Mutational analysis of a nanobody against ribosomal protein bS6

Target, small ribosomal subunit protein bS6: MPLYESVIICRQDITKNQLDNIISEFKNLIENENGKILTEEYWGLKNLAYEISKNKKAHYSFIVLETLPEKIDEYERKLRLHEDIIRFMTVRIKSFDGKQSIMIDSNNNEVN

Starting nanobody (VHH): EVQLVESGGGLVQAGGSLRLSCVASGITGELSLQAWYRQPPGNERDWVATIFYDIPMYADSVKGRFTVSRDNAKNTLYLQMNSLEPEDTATYYCWDYRNQIWGQGTLVTVSS

Structure prediction before any mutation:
Amino acid sequence: MPLYESVIICRQDITKNQLDNIISEFKNLIENENGKILTEEYWGLKNLAYEISKNKKAHYSFIVLETLPEKIDEYERKLRLHEDIIRFMTVRIKSFDGKQSIMIDSNNNEVN
Amino acid sequence: EVQLVESGGGLVQAGGSLRLSCVASGITGELSLQAWYRQPPGNERDWVATIFYDIPMYADSVKGRFTVSRDNAKNTLYLQMNSLEPEDTATYYCWDYRNQIWGQGTLVTVSS
């Protein structure tokens, strides 16, 4: 089955729990159709190049997934309809080596 | 065999501009996620900007002054740096997600 890179960009005002629920919804959509989630990364709350729907920042989530091309149309249709998703992009790729990106928002804040 | 080579660094006065380039060689497919990081003298490497296909992201410290872009035909990542400040002095590195590699860096010095 083809592989895809997917970025999901959510409005800044949602909580991390709300974001996790949104991402789980779309992961389940893929997995329920015999697809596979190969990696999921949260890149953090990042500046937008320009304001979108009154957001100056947004939550960036990155997913590498495996599914049939015809399932991507329904995936993107549901992304487009979700009120908390302000932008998304899904691109077919040829291979994935399983490595994580350096964009992962590591918590290096030592409380204490 | 894949290599990233940064160029365009140099000495510039505060308020000035520079454009950095990062040429990827040995690439046989599309570039997906690429980033600019910088390492100020005596400090850790800090994230500056990222581009995912055509979606840019920026650190707070550079938002509105720096622009990341990419020319896929030339496999070249750019960083346009405007309104430079002495605090922007650093070695600037590019990074490529698909190939998991760094460039060797280009030095930018901003004098007051």
């Amino acid at each position: 089955m083809p592989l895809y890179e997917s970025v999901i960009i959510c409005r800044q005002d949602i909580t991390k729990n709300q974001l996790d629920n949104i991402i789980s919804e779309f992961k389940n959509l893929i997995e329920n159709e015999n697809g596979k989630i190969l990696t999921e990364e949260y890149w953090g709350l990042k500046n937008l190049a320009y304001e979108i729907s009154k957001n100056k920042k947004a939550h960036y989530s990155f997913i590498v997934l495996e599914t049939l091309p015809e399932k991507i149309d329904e995936y993107e249709r549901k992304l487009r309809l979700h009120e908390d998703i302000i932008r998304f992009m899904t691109v077919r790729i040829k291979s994935f080596d399983g490595k994580q990106s350096i964009m992962i928002d590591s918590n290096n804040n030592e409380v204490n | 065999e894949v290599q990233l080579v940064e160029s365009g660094g140099g000495l510039v006065q505060a308020g000035g501009s520079l454009r950095l380039s990062c040429v990827a060689s040995g690439i046989t497919g599309e570039l997906s996620l690429q980033a600019w990081y910088r390492q100020p003298p005596g400090n850790e490497r800090d994230w500056v900007a990222t581009i995912f296909y055509d979606i840019p992201m920026y650190a707070d410290s550079v938002k509105g002054r720096f622009t990341v872009s990419r020319d896929n035909a030339k496999n070249t990542l750019y960083l346009q740096m405007n309104s430079l400040e002495p605090e922007d002095t650093a070695t600037y590195y590019c990074w490529d997600y698909r190939n998991q590699i760094w460039g060797q860096g280009t030095l930018v010095t901003v004098s007051s």

The site centers on the target's strands, where hydrophobic V7, I9, W43, Y60, M89 and V91 lie alongside charged E5 and R87. The nanobody's CDR2 covers this surface and reaches target residues K46 to A49. CDR3 and framework residues meet a target loop around K99 and the helix carrying I102 and M103. Numbering is sequential along each chain and follows no antibody scheme.

All structures and binding effects are model predictions, and experiments could show otherwise. Each step mutates the baseline, the best design so far, and its mutations are discarded unless stated to carry forward.

Step 1. S32Q+R98S changes a CDR1 serine that hydrogen-bonds to target E5 and a CDR3 arginine that only grazes target E5, I93, K94 and D97. The variant ranks far worse. It cannot be placed reliably on the target, so contacts offer no explanation and neither mutation can be singled out.

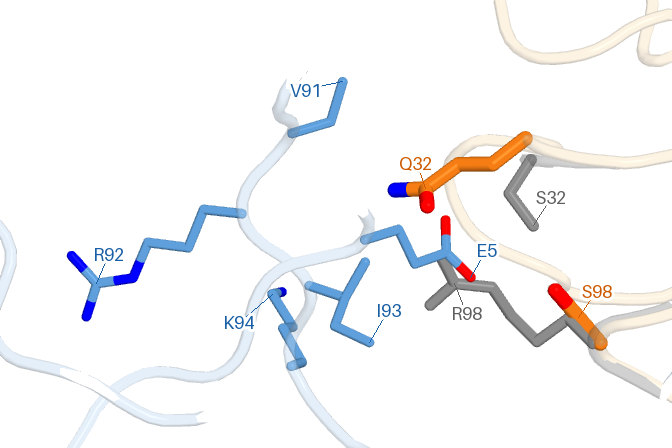
S32Q+R98S overlaid on the baseline pose near target E5, I93 and K94, with old side chains gray, new ones orange and target residues blue. In every panel, a dashed line is a polar contact in that particular model; the text counts only contacts that most of the models share.

Step 2. F52Y+Y97W alters two aromatics: F52 in CDR2 rests against target E5, V7, F62 and M89, while Y97 in CDR3 contacts target F62, Q100, S101 and the K99 backbone. The calculation disfavors the pair. Y52 gains a hydrogen bond to target E5 as binder S32 and Y53 lose theirs. W97 bonds to the target backbone at Q100 instead, and binder W95 loses target S101, suggesting that the larger ring disturbs its neighbors.

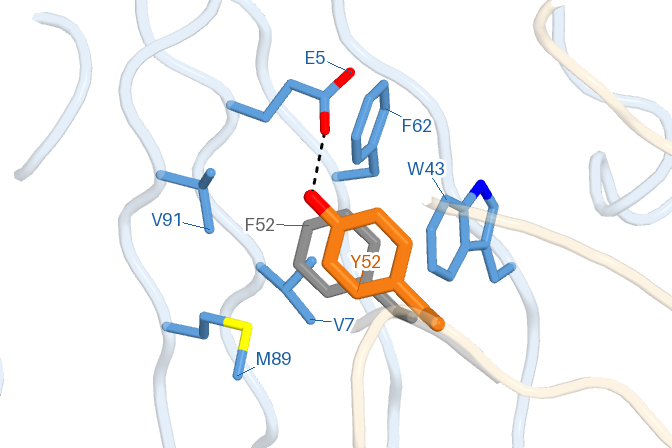
F52Y among target E5, V7, W43, F62 and M89.

Step 3. S32N+T50F replaces the serine bonded to target E5 and a CDR2 threonine lying against target M103. Predicted binding is far worse, and no dependable pose emerges. A phenyl ring may be too bulky at position 50, although the change at 32 could equally be responsible.

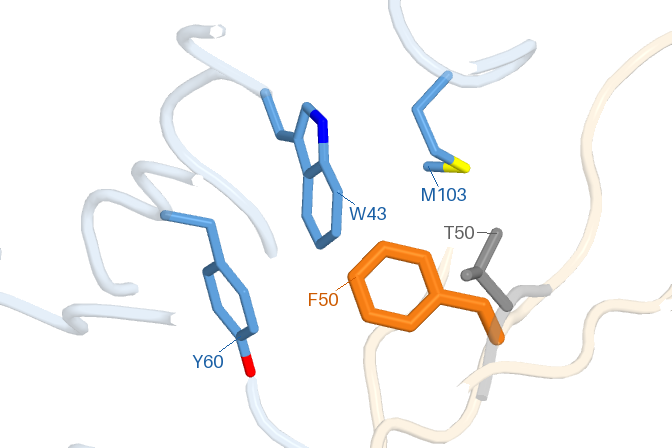
T50F beside target W43, Y60 and M103.

Step 4. Y58L+Q100M mutates a CDR2 tyrosine that touches target A49 and bonds through its backbone to target N47, plus a CDR3 glutamine that meets target K99 and the backbone of target Q100. The result is far inferior by the score. Its binding geometry is uncertain, so loss of the ring or of the polar amide is only a possible cause.

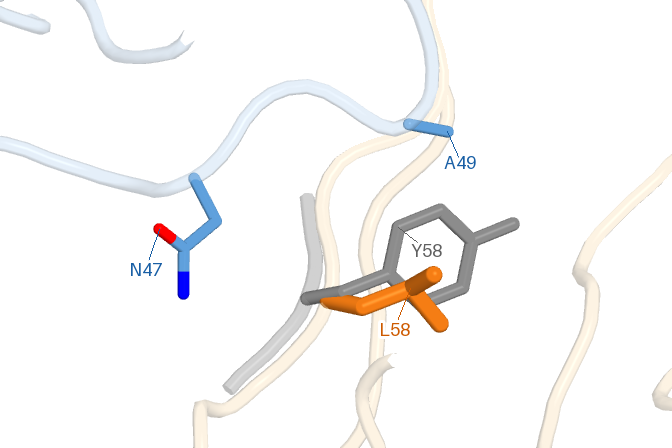
Y58L next to target N47 and A49.

Step 5. F52Y+P56K adds a hydroxyl to the ring over target E5, V7, F62 and M89 and replaces a CDR2 proline resting on target A49. The variant ranks better and becomes the baseline. Y52 keeps the ring contacts and hydrogen-bonds to target E5, again in place of binder S32 and Y53. K56 makes only glancing contacts, while binder I55 gains target V7. Since step 2 shares F52Y, the different outcomes trace to the accompanying mutations.

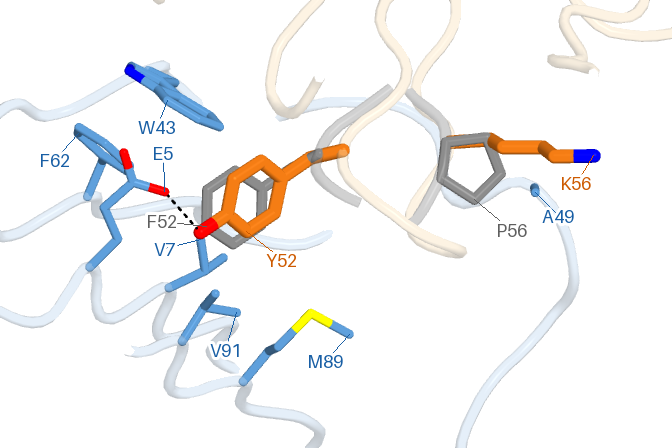
F52Y+P56K with target E5, V7, A49, F62 and M89.

Step 6. Y58R+R98A removes the ring on target A49 and an arginine that, in this baseline, forms a salt bridge with target E5. The pair is predicted to destabilize the complex. R58 keeps its backbone bond to target N47 but leaves A49, the salt bridge disappears, and binder K63 loses its bond to the target L48 backbone. Lost packing and lost charge pairing may both contribute.

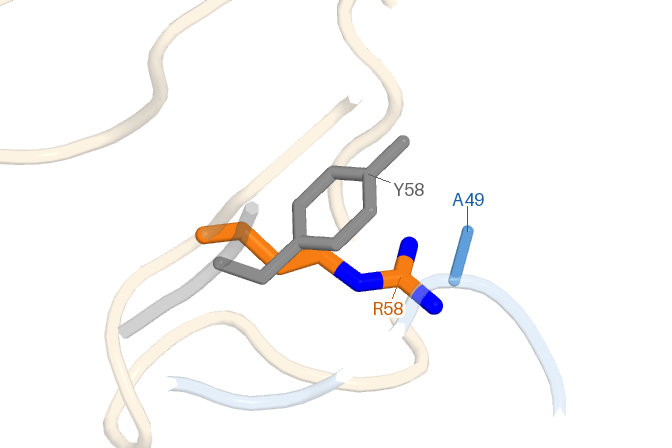
Y58R beside target A49.

Step 7. Y97E+Q100R puts charges into CDR3, where the tyrosine contacts target F62 and K99 to S101, and the glutamine contacts target K99 and Q100. The calculation favors the variant, and both mutations carry forward. E97 hydrogen-bonds to target S101 and the I102 backbone. R100 forms a salt bridge with target D97 and bonds to the target backbone at K99 and Q100. A carboxylate suits the exposed amides near a helix start, and arginine suits an acid and loop carbonyls. Together these gains appear to outweigh reduced packing on target F62 and the lost bond from binder Y37 to target I102.

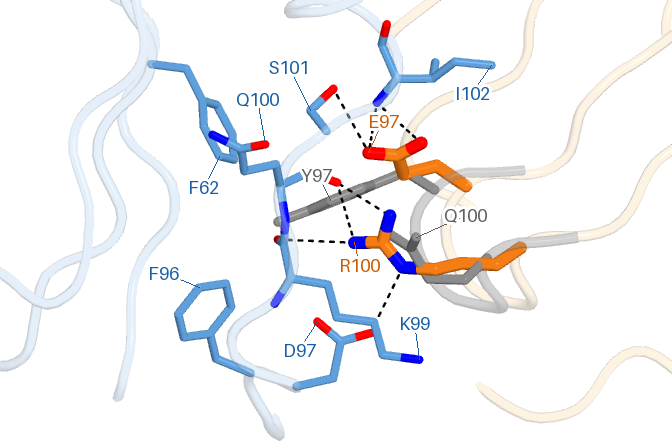
Y97E+Q100R along target D97, K99, Q100, S101 and I102.

Step 8. Y52T+R98L replaces the tyrosine that bonds to target E5 and covers V7 and M89, along with an arginine now lacking a steady partner. The design ranks far worse and has no reliable pose. Threonine is probably too short to supply either the ring's packing or its hydrogen bond, though its effect is not isolated.

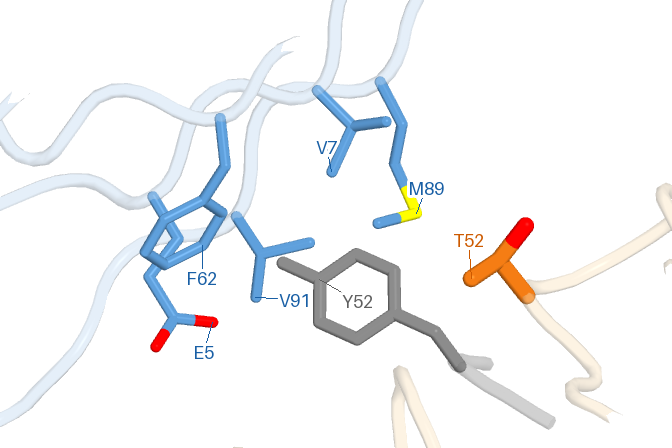
Y52T facing target E5, V7 and M89.

Step 9. Y52F+R100Q restores two starting residues, removing the hydroxyl bonded to target E5 and the arginine engaging target D97, K99 and Q100. The calculation strongly disfavors this reversal. F52 packs broadly, adding target W43 and F62, but cannot hydrogen-bond to E5. The glutamine retains only packing against target K99. Extra nonpolar contact apparently does not replace the polar bonds lost at the two sites.

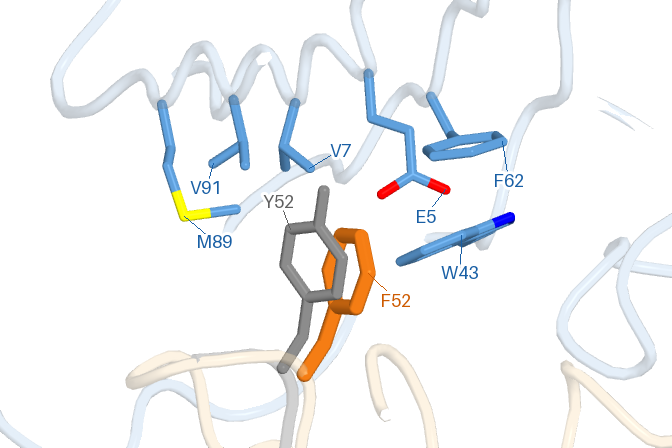
Y52F among target E5, V7, W43, F62 and M89.

Step 10. Y52T+K56L exchanges the tyrosine at target E5, V7 and M89 and a lysine that skims target N47 to A49 and Y60. The variant is predicted to bind far worse, with its placement unresolved. Y52T is shared with step 8, which makes loss of the tyrosine the likely common cause.

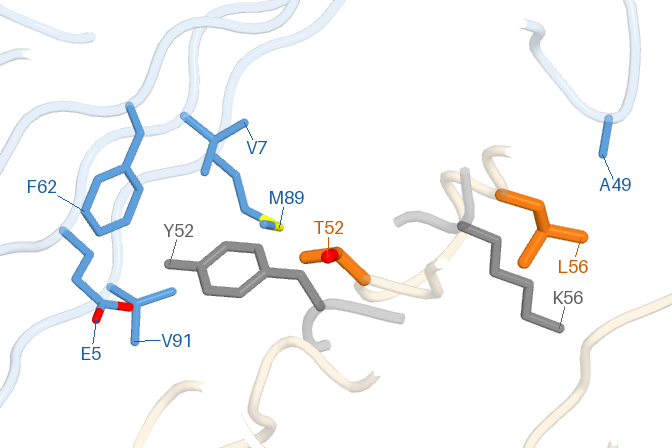
Y52T+K56L with target E5, V7, A49 and M89.

Step 11. D54T+Y58F changes a CDR2 aspartate salt-bridged to target R87 and the tyrosine at target N47 and A49. The design is superior by the score and becomes the baseline. T54 hydrogen-bonds to target R87 through both side chain and backbone. F58 stays on target A49 and adds a backbone-to-backbone bond with N47. Binder I55 and K56 gain packing on target Y60 and A49, respectively. CDR2 seems to seat more closely, an effect that cannot be assigned to either mutation alone.

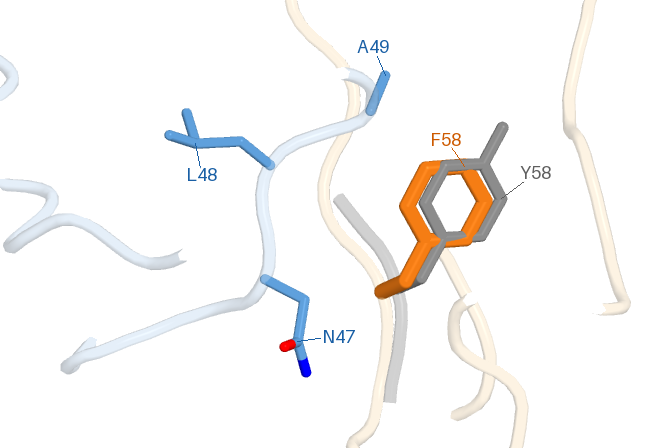
Y58F against target N47, L48 and A49.

Step 12. L33V+K56S shortens a CDR1 leucine on target W43 and the lysine that now touches target A49 and bonds through its backbone to target Y60. The variant ranks far worse. The nanobody shifts: V33 meets target I102 and M103, S56 has no stable partner, and framework Y37 and W47 lose their packing on target I102, K46 and M103. One or both longer side chains may help hold the original orientation.

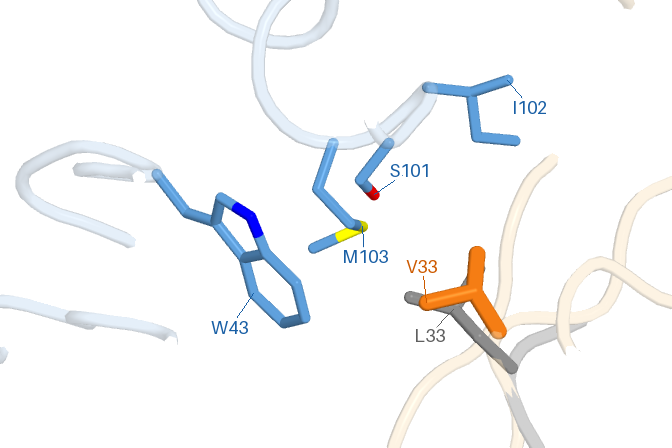
L33V near target W43, I102 and M103.

Step 13. I55L+E97Y alters the isoleucine lying on target V7, I9, Y60 and M89 and the glutamate bonded to target S101 and I102. Predicted binding is worse. L55 trades target Y60 for R87, and binder T54 loses its backbone bond to that arginine. Y97 regains target F62 but makes neither of the glutamate's hydrogen bonds, again suggesting that packing substitutes poorly for these polar contacts.

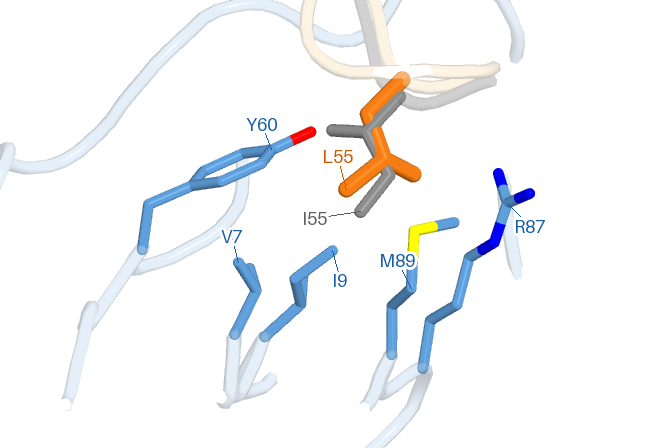
I55L among target V7, I9, Y60, R87 and M89.

Step 14. F58W+R98F enlarges the ring at target N47 and A49 and replaces an arginine that brushes target E5, I93 and S95. The pair is inferior by the score. W58 still touches target A49 but loses the backbone-to-backbone bond with N47, binder K56 leaves target A49, and F98 finds no lasting contact. The indole may be too large for close seating of CDR2.

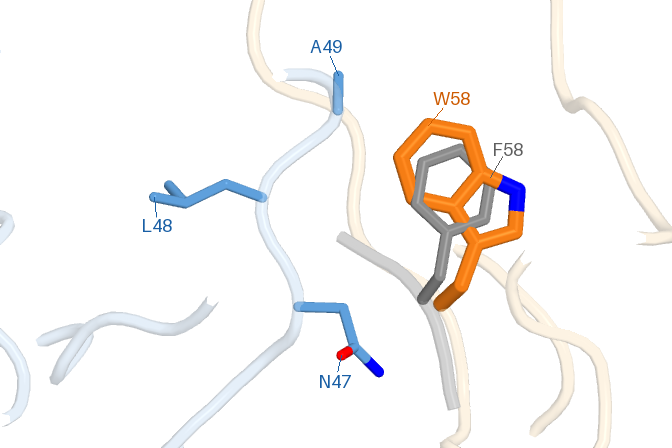
F58W beside target N47, L48 and A49.

Step 15. Y52W+M57D changes the tyrosine at target E5, V7 and M89 and a CDR2 methionine nestled among target W43, K46, Y60 and M103. The mutations are predicted to destabilize the complex greatly, and no trustworthy pose results. Placing a carboxylate in mostly nonpolar surroundings is probably costly, and tryptophan also lacks the tyrosine's hydroxyl.

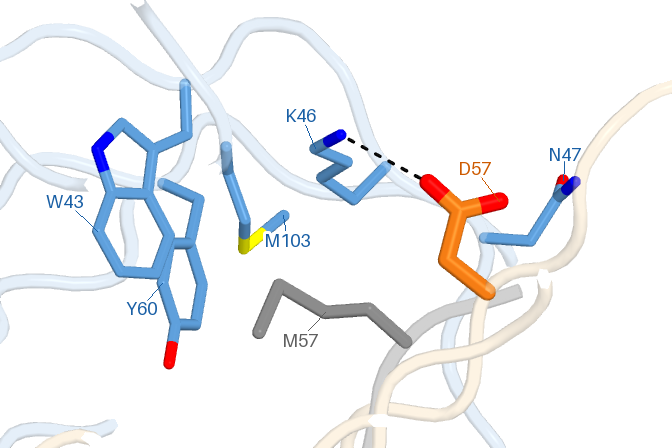
M57D among target W43, K46, Y60 and M103.

Step 16. F58E+R100Y replaces the ring on target A49 and the arginine paired with target D97 and the nearby backbone. The calculation strongly disfavors the variant and leaves its orientation undetermined. On chemical grounds, glutamate is likely a poor partner for the alanine methyl group, and tyrosine cannot preserve the salt bridge.

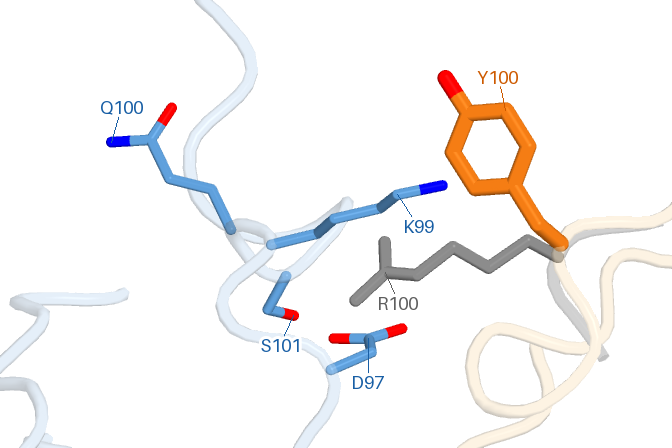
R100Y overlaid on the baseline pose near target D97, K99, Q100 and S101.

Step 17. T50D+Y52A mutates the threonine against target M103 and the tyrosine at target E5, V7 and M89. The design ranks far worse. In a shifted pose, D50 hydrogen-bonds to target Y60, while A52 scarcely reaches the target. Binder T54 loses both bonds to target R87, and binder I55 loses target V7. Removing the ring, adding the charge, or both may unseat CDR2.

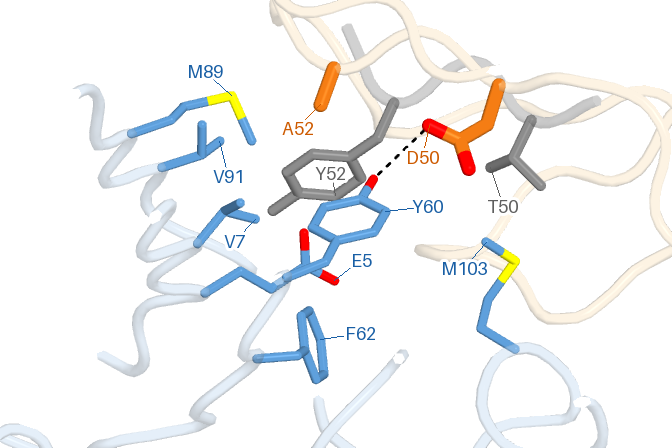
T50D+Y52A with target E5, V7, Y60, M89 and M103.

Step 18. I55N+F58L replaces the isoleucine on target V7, I9, Y60 and M89 and the phenylalanine at target N47 and A49. The variant is predicted to bind worse. N55 retains only target Y60, L58 loses target A49 and the backbone-to-backbone bond, and binder T54 loses its backbone bond to target R87. A polar amide probably suits the hydrophobic patch poorly, and leucine appears not to reproduce the ring's fit.

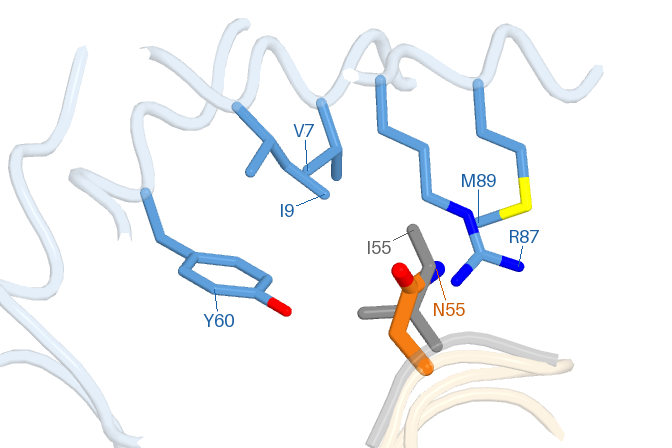
I55N facing target V7, I9, Y60 and M89.

The best design is the baseline from step 11, carrying F52Y+D54T+P56K+Y58F+Y97E+Q100R. It ranks far better than the starting nanobody, and its interface is predicted with confidence.

Final sequence: EVQLVESGGGLVQAGGSLRLSCVASGITGELSLQAWYRQPPGNERDWVATIYYTIKMFADSVKGRFTVSRDNAKNTLYLQMNSLEPEDTATYYCWDERNRIWGQGTLVTVSS

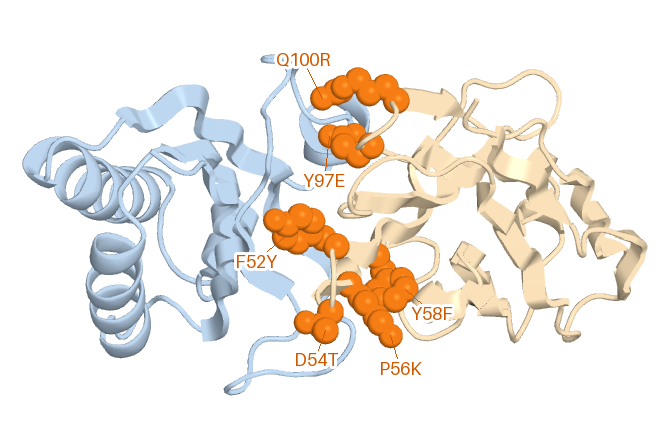
The final complex, with the target pale blue, the nanobody pale orange and side chains that differ from the start as orange spheres.

The predictions favor a binder whose CDR2 covers the target's strands with hydrophobic side chains and bonds to the charged residues beside them. Tyrosine at 52 does both, covering target V7 and M89 while reaching E5. Isoleucine at 55 fits target V7, I9, Y60 and M89, and methionine at 57 lies among target W43, Y60 and M103. Threonine at 54 bonds to target R87, and phenylalanine at 58 rests on target A49 with its backbone paired to N47. Binder L33, Y37, W47, T50 and W95 supply supporting packing.

In CDR3, the predictions favor polar complementarity: glutamate at 97 for target S101 and the I102 backbone, and arginine at 100 for target D97 and the adjoining loop. They disfavor designs with small residues at 52, aspartate at 50 or 57, asparagine at 55, nonaromatic or oversized residues at 58, shortened side chains at 33 and 56, or loss of the charges at 97 and 100. Because every step changes two residues, these preferences for single positions remain inferences.